# Mutating a nanobody against a bacterial cytosolic protein

The nanobody covers a surface where a helix lies beside strands and loops, mixing tyrosines and aliphatic side chains with a few charges. The target is a bacterial cytosolic protein, or possibly one domain of it. All structures and binding outcomes here come from computation, and none has been measured.

Target sequence: MTRLSLKPFKNKRVIVSGRIQRVVYKNYLDRHSTFKPNVRILLKDVVIAGVYIDHIWLYETNKYYALAMELIYRRVKFSAHVVPYYKINKSNNLFVQDYGIKRKSKLISEEKYNQNNQGQGSIYEKLPNIDFKLEDFFSKEN

Starting nanobody: QVQLQESGGGLVQPGGSLRLSCAASGTTVSSRLLGWYRQAPGKERELVASIAPDGAIFYAESVEGRFTISRDNVKNTLYLQMNSLKPEDTAMYYCRDFTSRSWGQGTQVTVSS

The predicted pose of the binder on its target:
Amino acid sequence: MTRLSLKPFKNKRVIVSGRIQRVVYKNYLDRHSTFKPNVRILLKDVVIAGVYIDHIWLYETNKYYALAMELIYRRVKFSAHVVPYYKINKSNNLFVQDYGIKRKSKLISEEKYNQNNQGQGSIYEKLPNIDFKLEDFFSKEN
Amino acid sequence: QVQLQESGGGLVQPGGSLRLSCAASGTTVSSRLLGWYRQAPGKERELVASIAPDGAIFYAESVEGRFTISRDNVKNTLYLQMNSLKPEDTAMYYCRDFTSRSWGQGTQVTVSS
Repeated sequence: MTRLSLKPFKNKRVIVSGRIQRVVYKNYLDRHSTFKPNVRILLKDVVIAGVYIDHIWLYETNKYYALAMELIYRRVKFSAHVVPYYKINKSNNLFVQDYGIKRKSKLISEEKYNQNNQGQGSIYEKLPNIDFKLEDFFSKEN
Repeated sequence: QVQLQESGGGLVQPGGSLRLSCAASGTTVSSRLLGWYRQAPGKERELVASIAPDGAIFYAESVEGRFTISRDNVKNTLYLQMNSLKPEDTAMYYCRDFTSRSWGQGTQVTVSS
């Protein structure tokens, strides 16, 4: 499963669900910063806008480490922006466009999300400003 | 059934040290994500430290450099070594297995002169 299946949702807000499998720092030395995303949350068995994806990384500020740990191994559900980014395929040195997500609603369990959003079926919500690029958070080629 | 039992708390003076232990049964400390939480009166539980099966460790900023999490696979026990204790470290301390979401009963740490 590739994130290229997210191309139709480029720059749109979608509903994401997935199971938190890992919570790690991108850069341990930055763990006390309060302003930039530095926490990587691995989601497994992900569904985005009805599309299954084996995994995706969610990037959050350091204050979310403890919250994500409270939810580890549970399914979470939230709205997110589908955002493009570019990476270099090291086998041929060509830029490849890929897709990630930026969370736009509270990081909560799927159960709580469904309770809070009964009768609200839209996968699109107003898009807030985003002041960071996903490329700034990748530490390796994929 | 996972069961966790904390011990090693007590009353200490500022600057003192304690080692907390969490004896586990129904789980294996080497194969699970485990952690220590604390709760001061009137406050929410906060994650203090955790250790993953692959050895990755987390510390809360307030305890980094003073606390050390470790485990002993033979005794099936999780440890928290607490050095340079401060009055703000006063709390009930709990260990947790994140897979089962189990908690221990807690052990009280009180730091006062």

Numbering runs sequentially along each chain and follows no antibody scheme. In the starting model, the binder's Leu33 (CDR1), Leu47 (framework) and Phe98 (CDR3) gather around target Met69, while its Tyr37 and Arg96 make polar contacts with target Glu70. In CDR2, Phe58 rests against target Tyr25 and Tyr65, and Asp54 pairs with target Arg22.

Each round mutates the incumbent, the best binder so far, and is judged against it.

## Round 1: Leu33Ala and Ile57Thr

With Leu33Ala and Ile57Thr, the binder likely ranks below the incumbent. Leu33 lies against target Met69 and Ile72, whereas Ile57 in CDR2 has no steady partner. Alanine removes hydrophobic surface, but the variant cannot be placed reliably, so either mutation could be responsible.

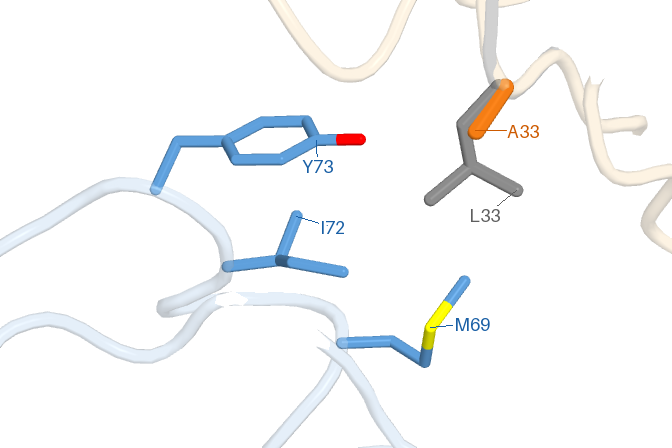
Leu33Ala on the earlier pose near target Met69, Ile72 and Tyr73, with the old side chain gray, the new one orange and target residues blue. In every panel, a dashed line is a polar contact in that particular model; the text goes by what most predictions agree on, which may be fewer bonds.

## Round 2: Ser50Leu and Ile57Thr

Predicted binding under Ser50Leu and Ile57Thr is impaired. Ser50 in CDR2 only grazes target Tyr65 and Met69, and leucine offers more nonpolar surface, yet no dependable complex emerges. Ile57Thr is common to both rounds so far, which makes it a suspect.

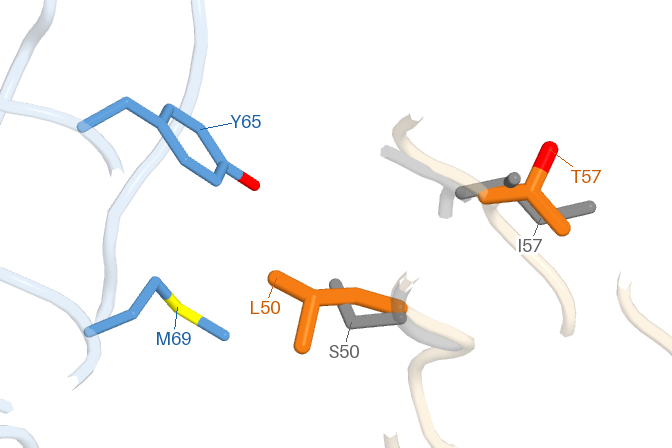
Ser50Leu and Ile57Thr on the earlier pose, with target Tyr65 and Met69.

## Round 3: Leu33Phe and Arg96Lys

The binder with Leu33Phe and Arg96Lys should bind less avidly than the incumbent. Phenylalanine may crowd target Met69 and Ile72. Lysine keeps the charge of CDR3's Arg96 but may not reproduce its salt bridge to target Glu70. The pose is too uncertain to test either idea.

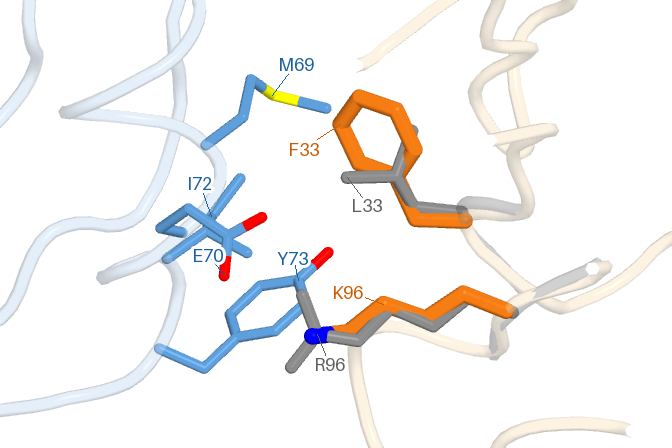
Leu33Phe and Arg96Lys on the earlier pose, with target Met69, Glu70, Ile72 and Tyr73.

## Round 4: Leu33Tyr and Arg96Glu

For the Leu33Tyr and Arg96Glu variant, binding probably deteriorates. Position 33 again receives a ring, and the former salt-bridge partner of target Glu70 becomes an acid. Crowding and repulsion are both plausible, though the model settles on no clear arrangement.

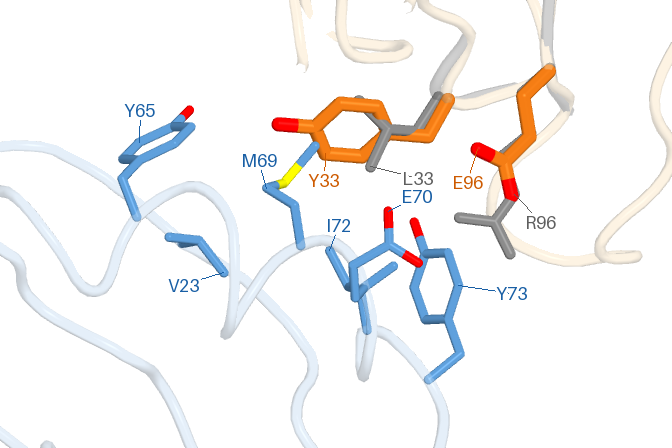
Leu33Tyr and Arg96Glu on the earlier pose, with target residues including Met69, Glu70 and Ile72.

## Round 5: Leu33Ala and Ser50Leu

Should Leu33Ala and Ser50Leu be made together, recognition of the target is predicted to improve greatly. Ala33 only brushes target Met69 and Ile72, while Leu50 reaches beyond the serine to sit against target Ala66 and Met69.

The pose shifts. Binder Ala56 now meets target Tyr25 and Tyr28, and the backbone of binder Ile57 hydrogen-bonds to Tyr28. In exchange, the binder gives up Tyr37's packing against Glu70, Leu47's contact with Met69 and Asp54's salt bridge to Arg22.

Moving bulk from position 33 to 50 seems to reseat the nanobody on the helix. Each mutation fared poorly alongside Ile57Thr, so either they need each other or the threonine was harmful. Both are carried forward in the new incumbent.

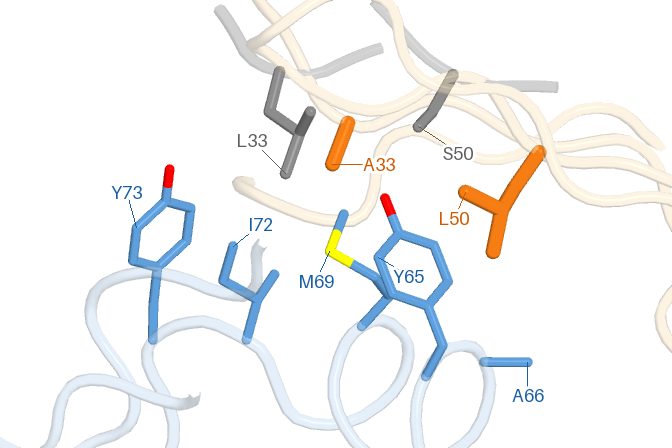
Leu33Ala and Ser50Leu with target Tyr65, Ala66, Met69, Ile72 and Tyr73.

## Round 6: Ala56Tyr and Phe98Val

Probably, Ala56Tyr and Phe98Val leave the binder binding far less tightly. Ala56 in CDR2 nestles against target Tyr25 and Tyr28, and Phe98 covers target Met69. Valine may be too short to replace that ring, but with no trustworthy pose and both sites changed, the cause stays open.

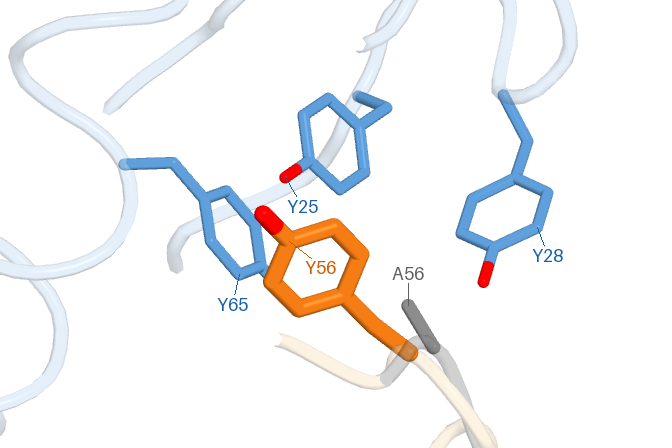
Ala56Tyr on the earlier pose, with target Tyr25, Tyr28 and Tyr65.

## Round 7: Ala56Leu and Phe98Tyr

With Ala56Leu and Phe98Tyr, the binder likely ranks far below the incumbent. Leucine puts a branched chain beside the target tyrosines, and Tyr98 adds a hydroxyl to the ring that covered target Met69. Either could disturb a close fit, and again the binding mode is unresolved.

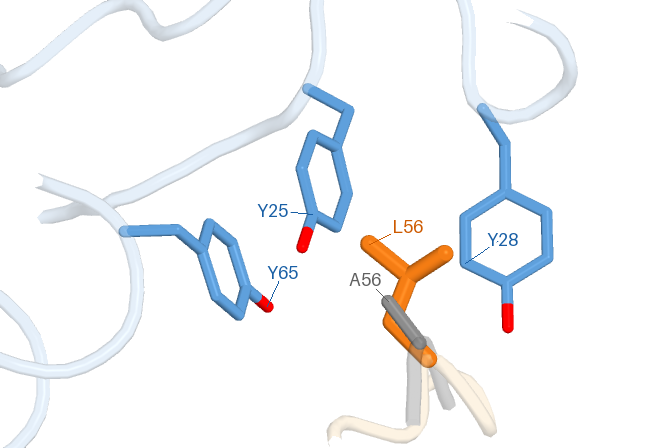
Ala56Leu on the earlier pose, with target Tyr25, Tyr28 and Tyr65.

## Round 8: Leu50Ser and Ala52Ser

Modelled binding under Leu50Ser and Ala52Ser is severely impaired. Ser50 loses the leucine's hold on target Ala66 and Met69, and position 52 in CDR2 remains marginal, skimming Met69. Binder Ala56 and Ile57 lose their contacts with the target tyrosines. Asp54's salt bridge returns and Ala33 finds target Tyr73, apparently without compensating.

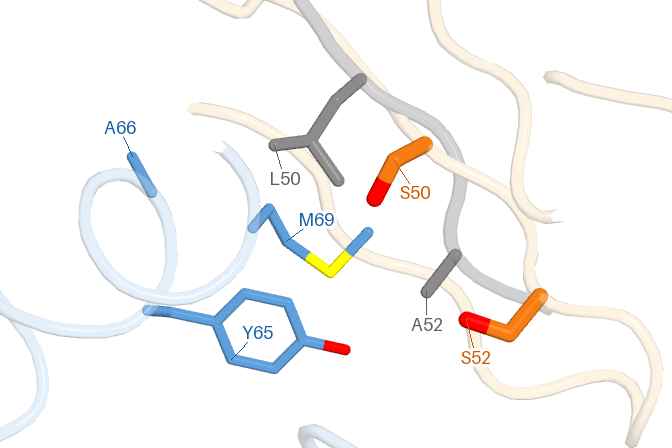
Leu50Ser and Ala52Ser with target Tyr65, Ala66 and Met69.

## Round 9: Leu50Ser and Ala56Gly

The binder with Leu50Ser and Ala56Gly should bind much less avidly than the incumbent. Ser50 again hardly reaches the helix, and Gly56, lacking the methyl that met target Tyr25 and Tyr28, makes no lasting contact. The Ile57 backbone hydrogen bond also goes. The resemblance to round 8 points toward the shared loss of leucine.

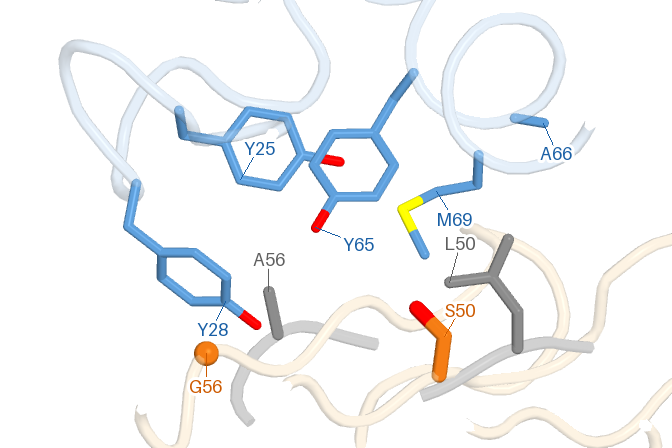
Leu50Ser and Ala56Gly with target Tyr25, Tyr28, Tyr65, Ala66 and Met69.

## Round 10: Phe98Leu and Arg101Asn

For the Phe98Leu and Arg101Asn variant, binding probably deteriorates sharply. Leucine offers target Met69 less surface than the ring did. Arg101 in CDR3 hydrogen-bonds to the target backbone at Glu70 and Ile72 and lies along target Arg74, despite their like charges. Asparagine may lack that reach, although the variant yields no credible pose to inspect.

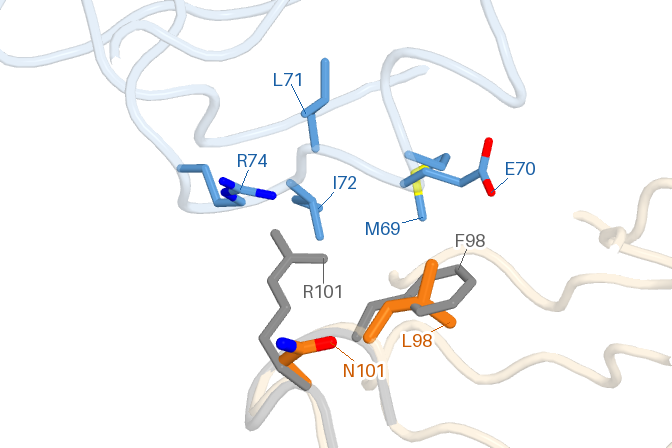
Phe98Leu and Arg101Asn on the earlier pose, with target residues including Met69, Glu70, Ile72 and Arg74.

## Round 11: Phe58Tyr and Arg101Val

Should Phe58Tyr and Arg101Val be made, recognition is expected to deteriorate badly. Phe58 sits against target Tyr65 and Ala66, where a hydroxyl might be awkward. Valine's side chain cannot supply the arginine's hydrogen bonds. The complex is too poorly defined to separate these effects.

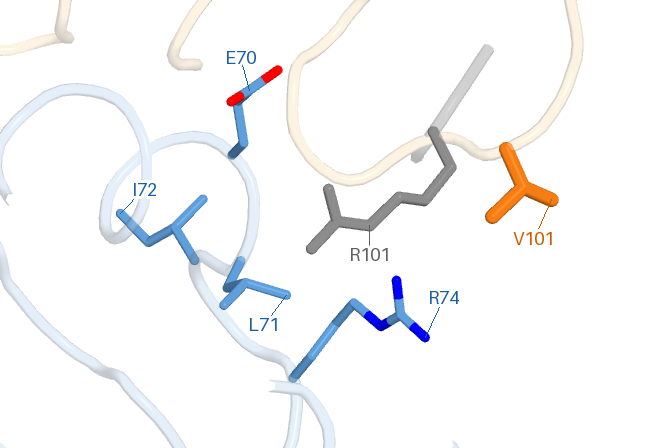
Arg101Val on the earlier pose, with target Glu70, Leu71, Ile72 and Arg74.

## Round 12: Leu50Met and Arg101Val

Probably, Leu50Met and Arg101Val leave the binder binding much less tightly. Methionine keeps a hydrophobic chain facing target Ala66 and Met69, but no convincing placement results. Since the arginine is missing again, this says little about methionine itself.

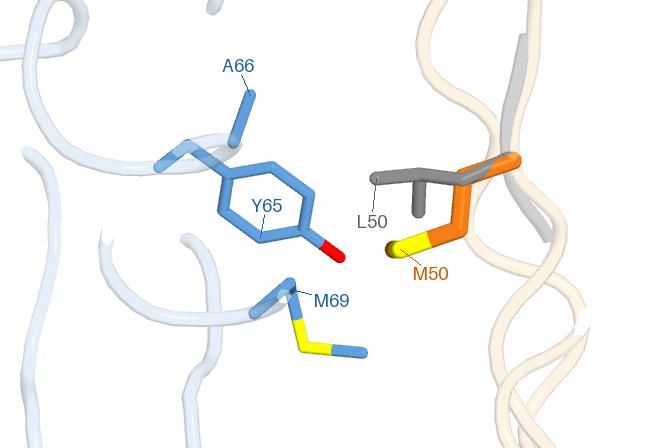
Leu50Met on the earlier pose, with target Tyr65, Ala66 and Met69.

## Round 13: Leu50Ser and Ala56Ser

With Leu50Ser and Ala56Ser, the binder likely ranks far below the incumbent. Ser50 makes only glancing contact with the helix, and Ser56 leaves target Tyr25 and Tyr28 to skim Val23, Val24 and Tyr65. Binder Leu47 regains Met69, but Ile57 loses its hydrogen bond and Thr99 parts from target Tyr73. That hydrogen bond has vanished with every Leu50Ser, suggesting that the leucine positions CDR2.

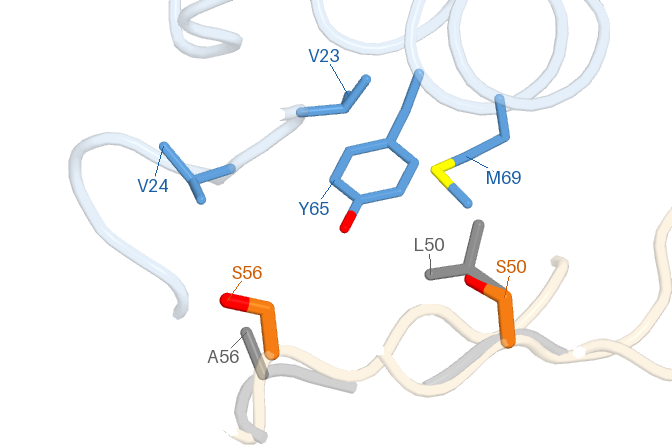
Leu50Ser and Ala56Ser, with the old binder laid onto the new pose, near target Val23, Val24, Tyr65 and Met69.

## Round 14: Ser30Lys and Thr99Gly

Computed binding under Ser30Lys and Thr99Gly is improved. Position 30 in CDR1 has no steady target contact before or after. In CDR3, Thr99 leaned on target Tyr73, which glycine scarcely touches. Binder Phe98 gains contact with target Glu70, while Arg101 loses its hydrogen bond to that residue's backbone.

Glycine may let the loop settle differently, but the contacts do not clearly explain the gain, and the lysine may contribute. Both mutations pass into the new incumbent.

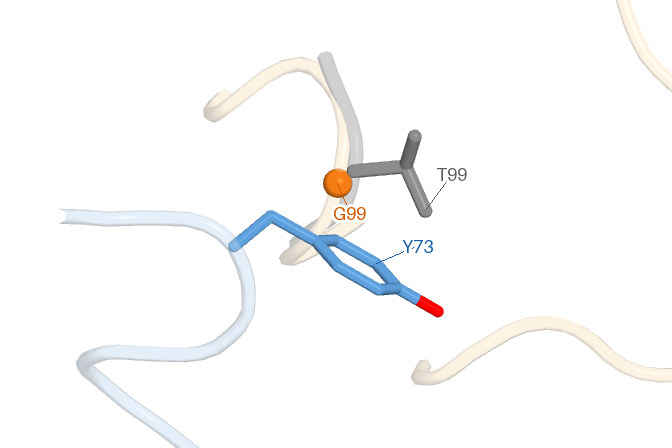
Thr99Gly with target Tyr73.

## Round 15: Ala56His and Gly99Ala

The binder with Ala56His and Gly99Ala should bind about as avidly as the incumbent. His56 keeps the contacts with target Tyr25 and Tyr28, and Ala99 restores packing against target Tyr73. Meanwhile, binder Leu50 loses Ala66 and Phe98 loses Met69, so gains and losses may cancel. A ring can fit at 56, which makes bulk alone an unlikely explanation for rounds 6 and 7. The incumbent stays.

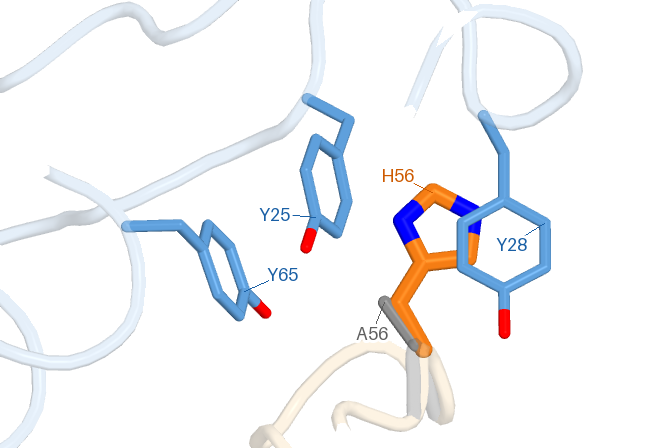
Ala56His with target Tyr25, Tyr28 and Tyr65.

## Round 16: Asp54Asn and Arg101Asn

For the Asp54Asn and Arg101Asn variant, binding probably deteriorates steeply. Asp54 only brushed target Val24, whereas Arg101 lay along target Arg74, and neither asparagine finds a steady partner. The pose shifts, separating binder Leu50 from Ala66 and Pro53 from Met69. Removing the like charge brings no apparent relief, perhaps because the arginine's long side chain matters more.

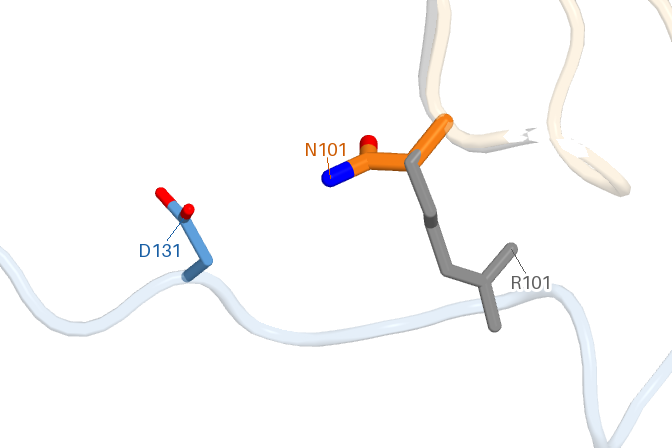
Arg101Asn, with the old binder laid onto the new pose and target Asp131 drawn.

## Round 17: Ala33Leu and Asp54Ser

Should Ala33Leu and Asp54Ser be made, recognition is predicted to deteriorate greatly, and the pose becomes indeterminate. Ala33 now fits against target Met69, where a restored leucine may compete for room with Leu50. Asp54 has little contact to lose, but it also changed in round 16, so its role cannot be dismissed.

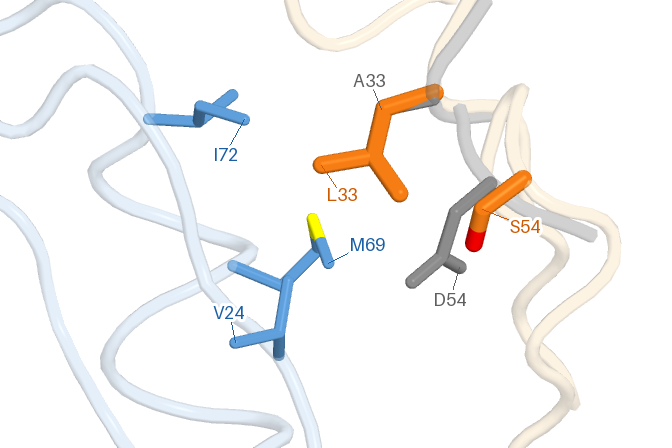
Ala33Leu and Asp54Ser on the earlier pose, with target Val24, Met69 and Ile72.

## The resulting nanobody

The best design is that of round 14, carrying Ser30Lys, Leu33Ala, Ser50Leu and Thr99Gly. It is predicted to bind far better than the starting nanobody, with a confidently modelled interface.

Final sequence: QVQLQESGGGLVQPGGSLRLSCAASGTTVKSRALGWYRQAPGKERELVALIAPDGAIFYAESVEGRFTISRDNVKNTLYLQMNSLKPEDTAMYYCRDFGSRSWGQGTQVTVSS

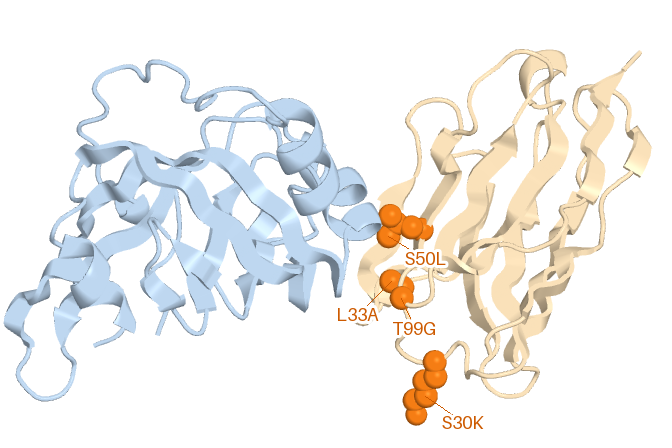
The whole final complex, with the target pale blue, the binder pale orange and side chains that differ from the start as orange spheres.

## What this target wants

The predictions favor a hydrophobic enclosure of target Met69, built from the binder's small Ala33, larger Leu50, Pro53 and aromatic Phe98. Beside it, binder Phe58 covers target Tyr65 and Ala66, and Tyr37 hydrogen-bonds to target Glu70.

At the target's Tyr25 and Tyr28, they favor alanine at binder position 56, with histidine apparently tolerated, and an Ile57 backbone placed to bond with Tyr28. In CDR3, they favor the long Arg101 beside target Arg74 despite the charge, and a small residue at 99, with glycine carried forward alongside Lys30.

The predictions weigh against serine at 50 once Ala33 is present, a large residue at 33 alongside Leu50, and replacing Phe98 or Arg101. Ile57Thr and changes to Asp54 or Arg96 also appear only in variants predicted to bind worse. Because every mutation came in a pair, these preferences remain inferences, best supported where a pattern recurs with different partners.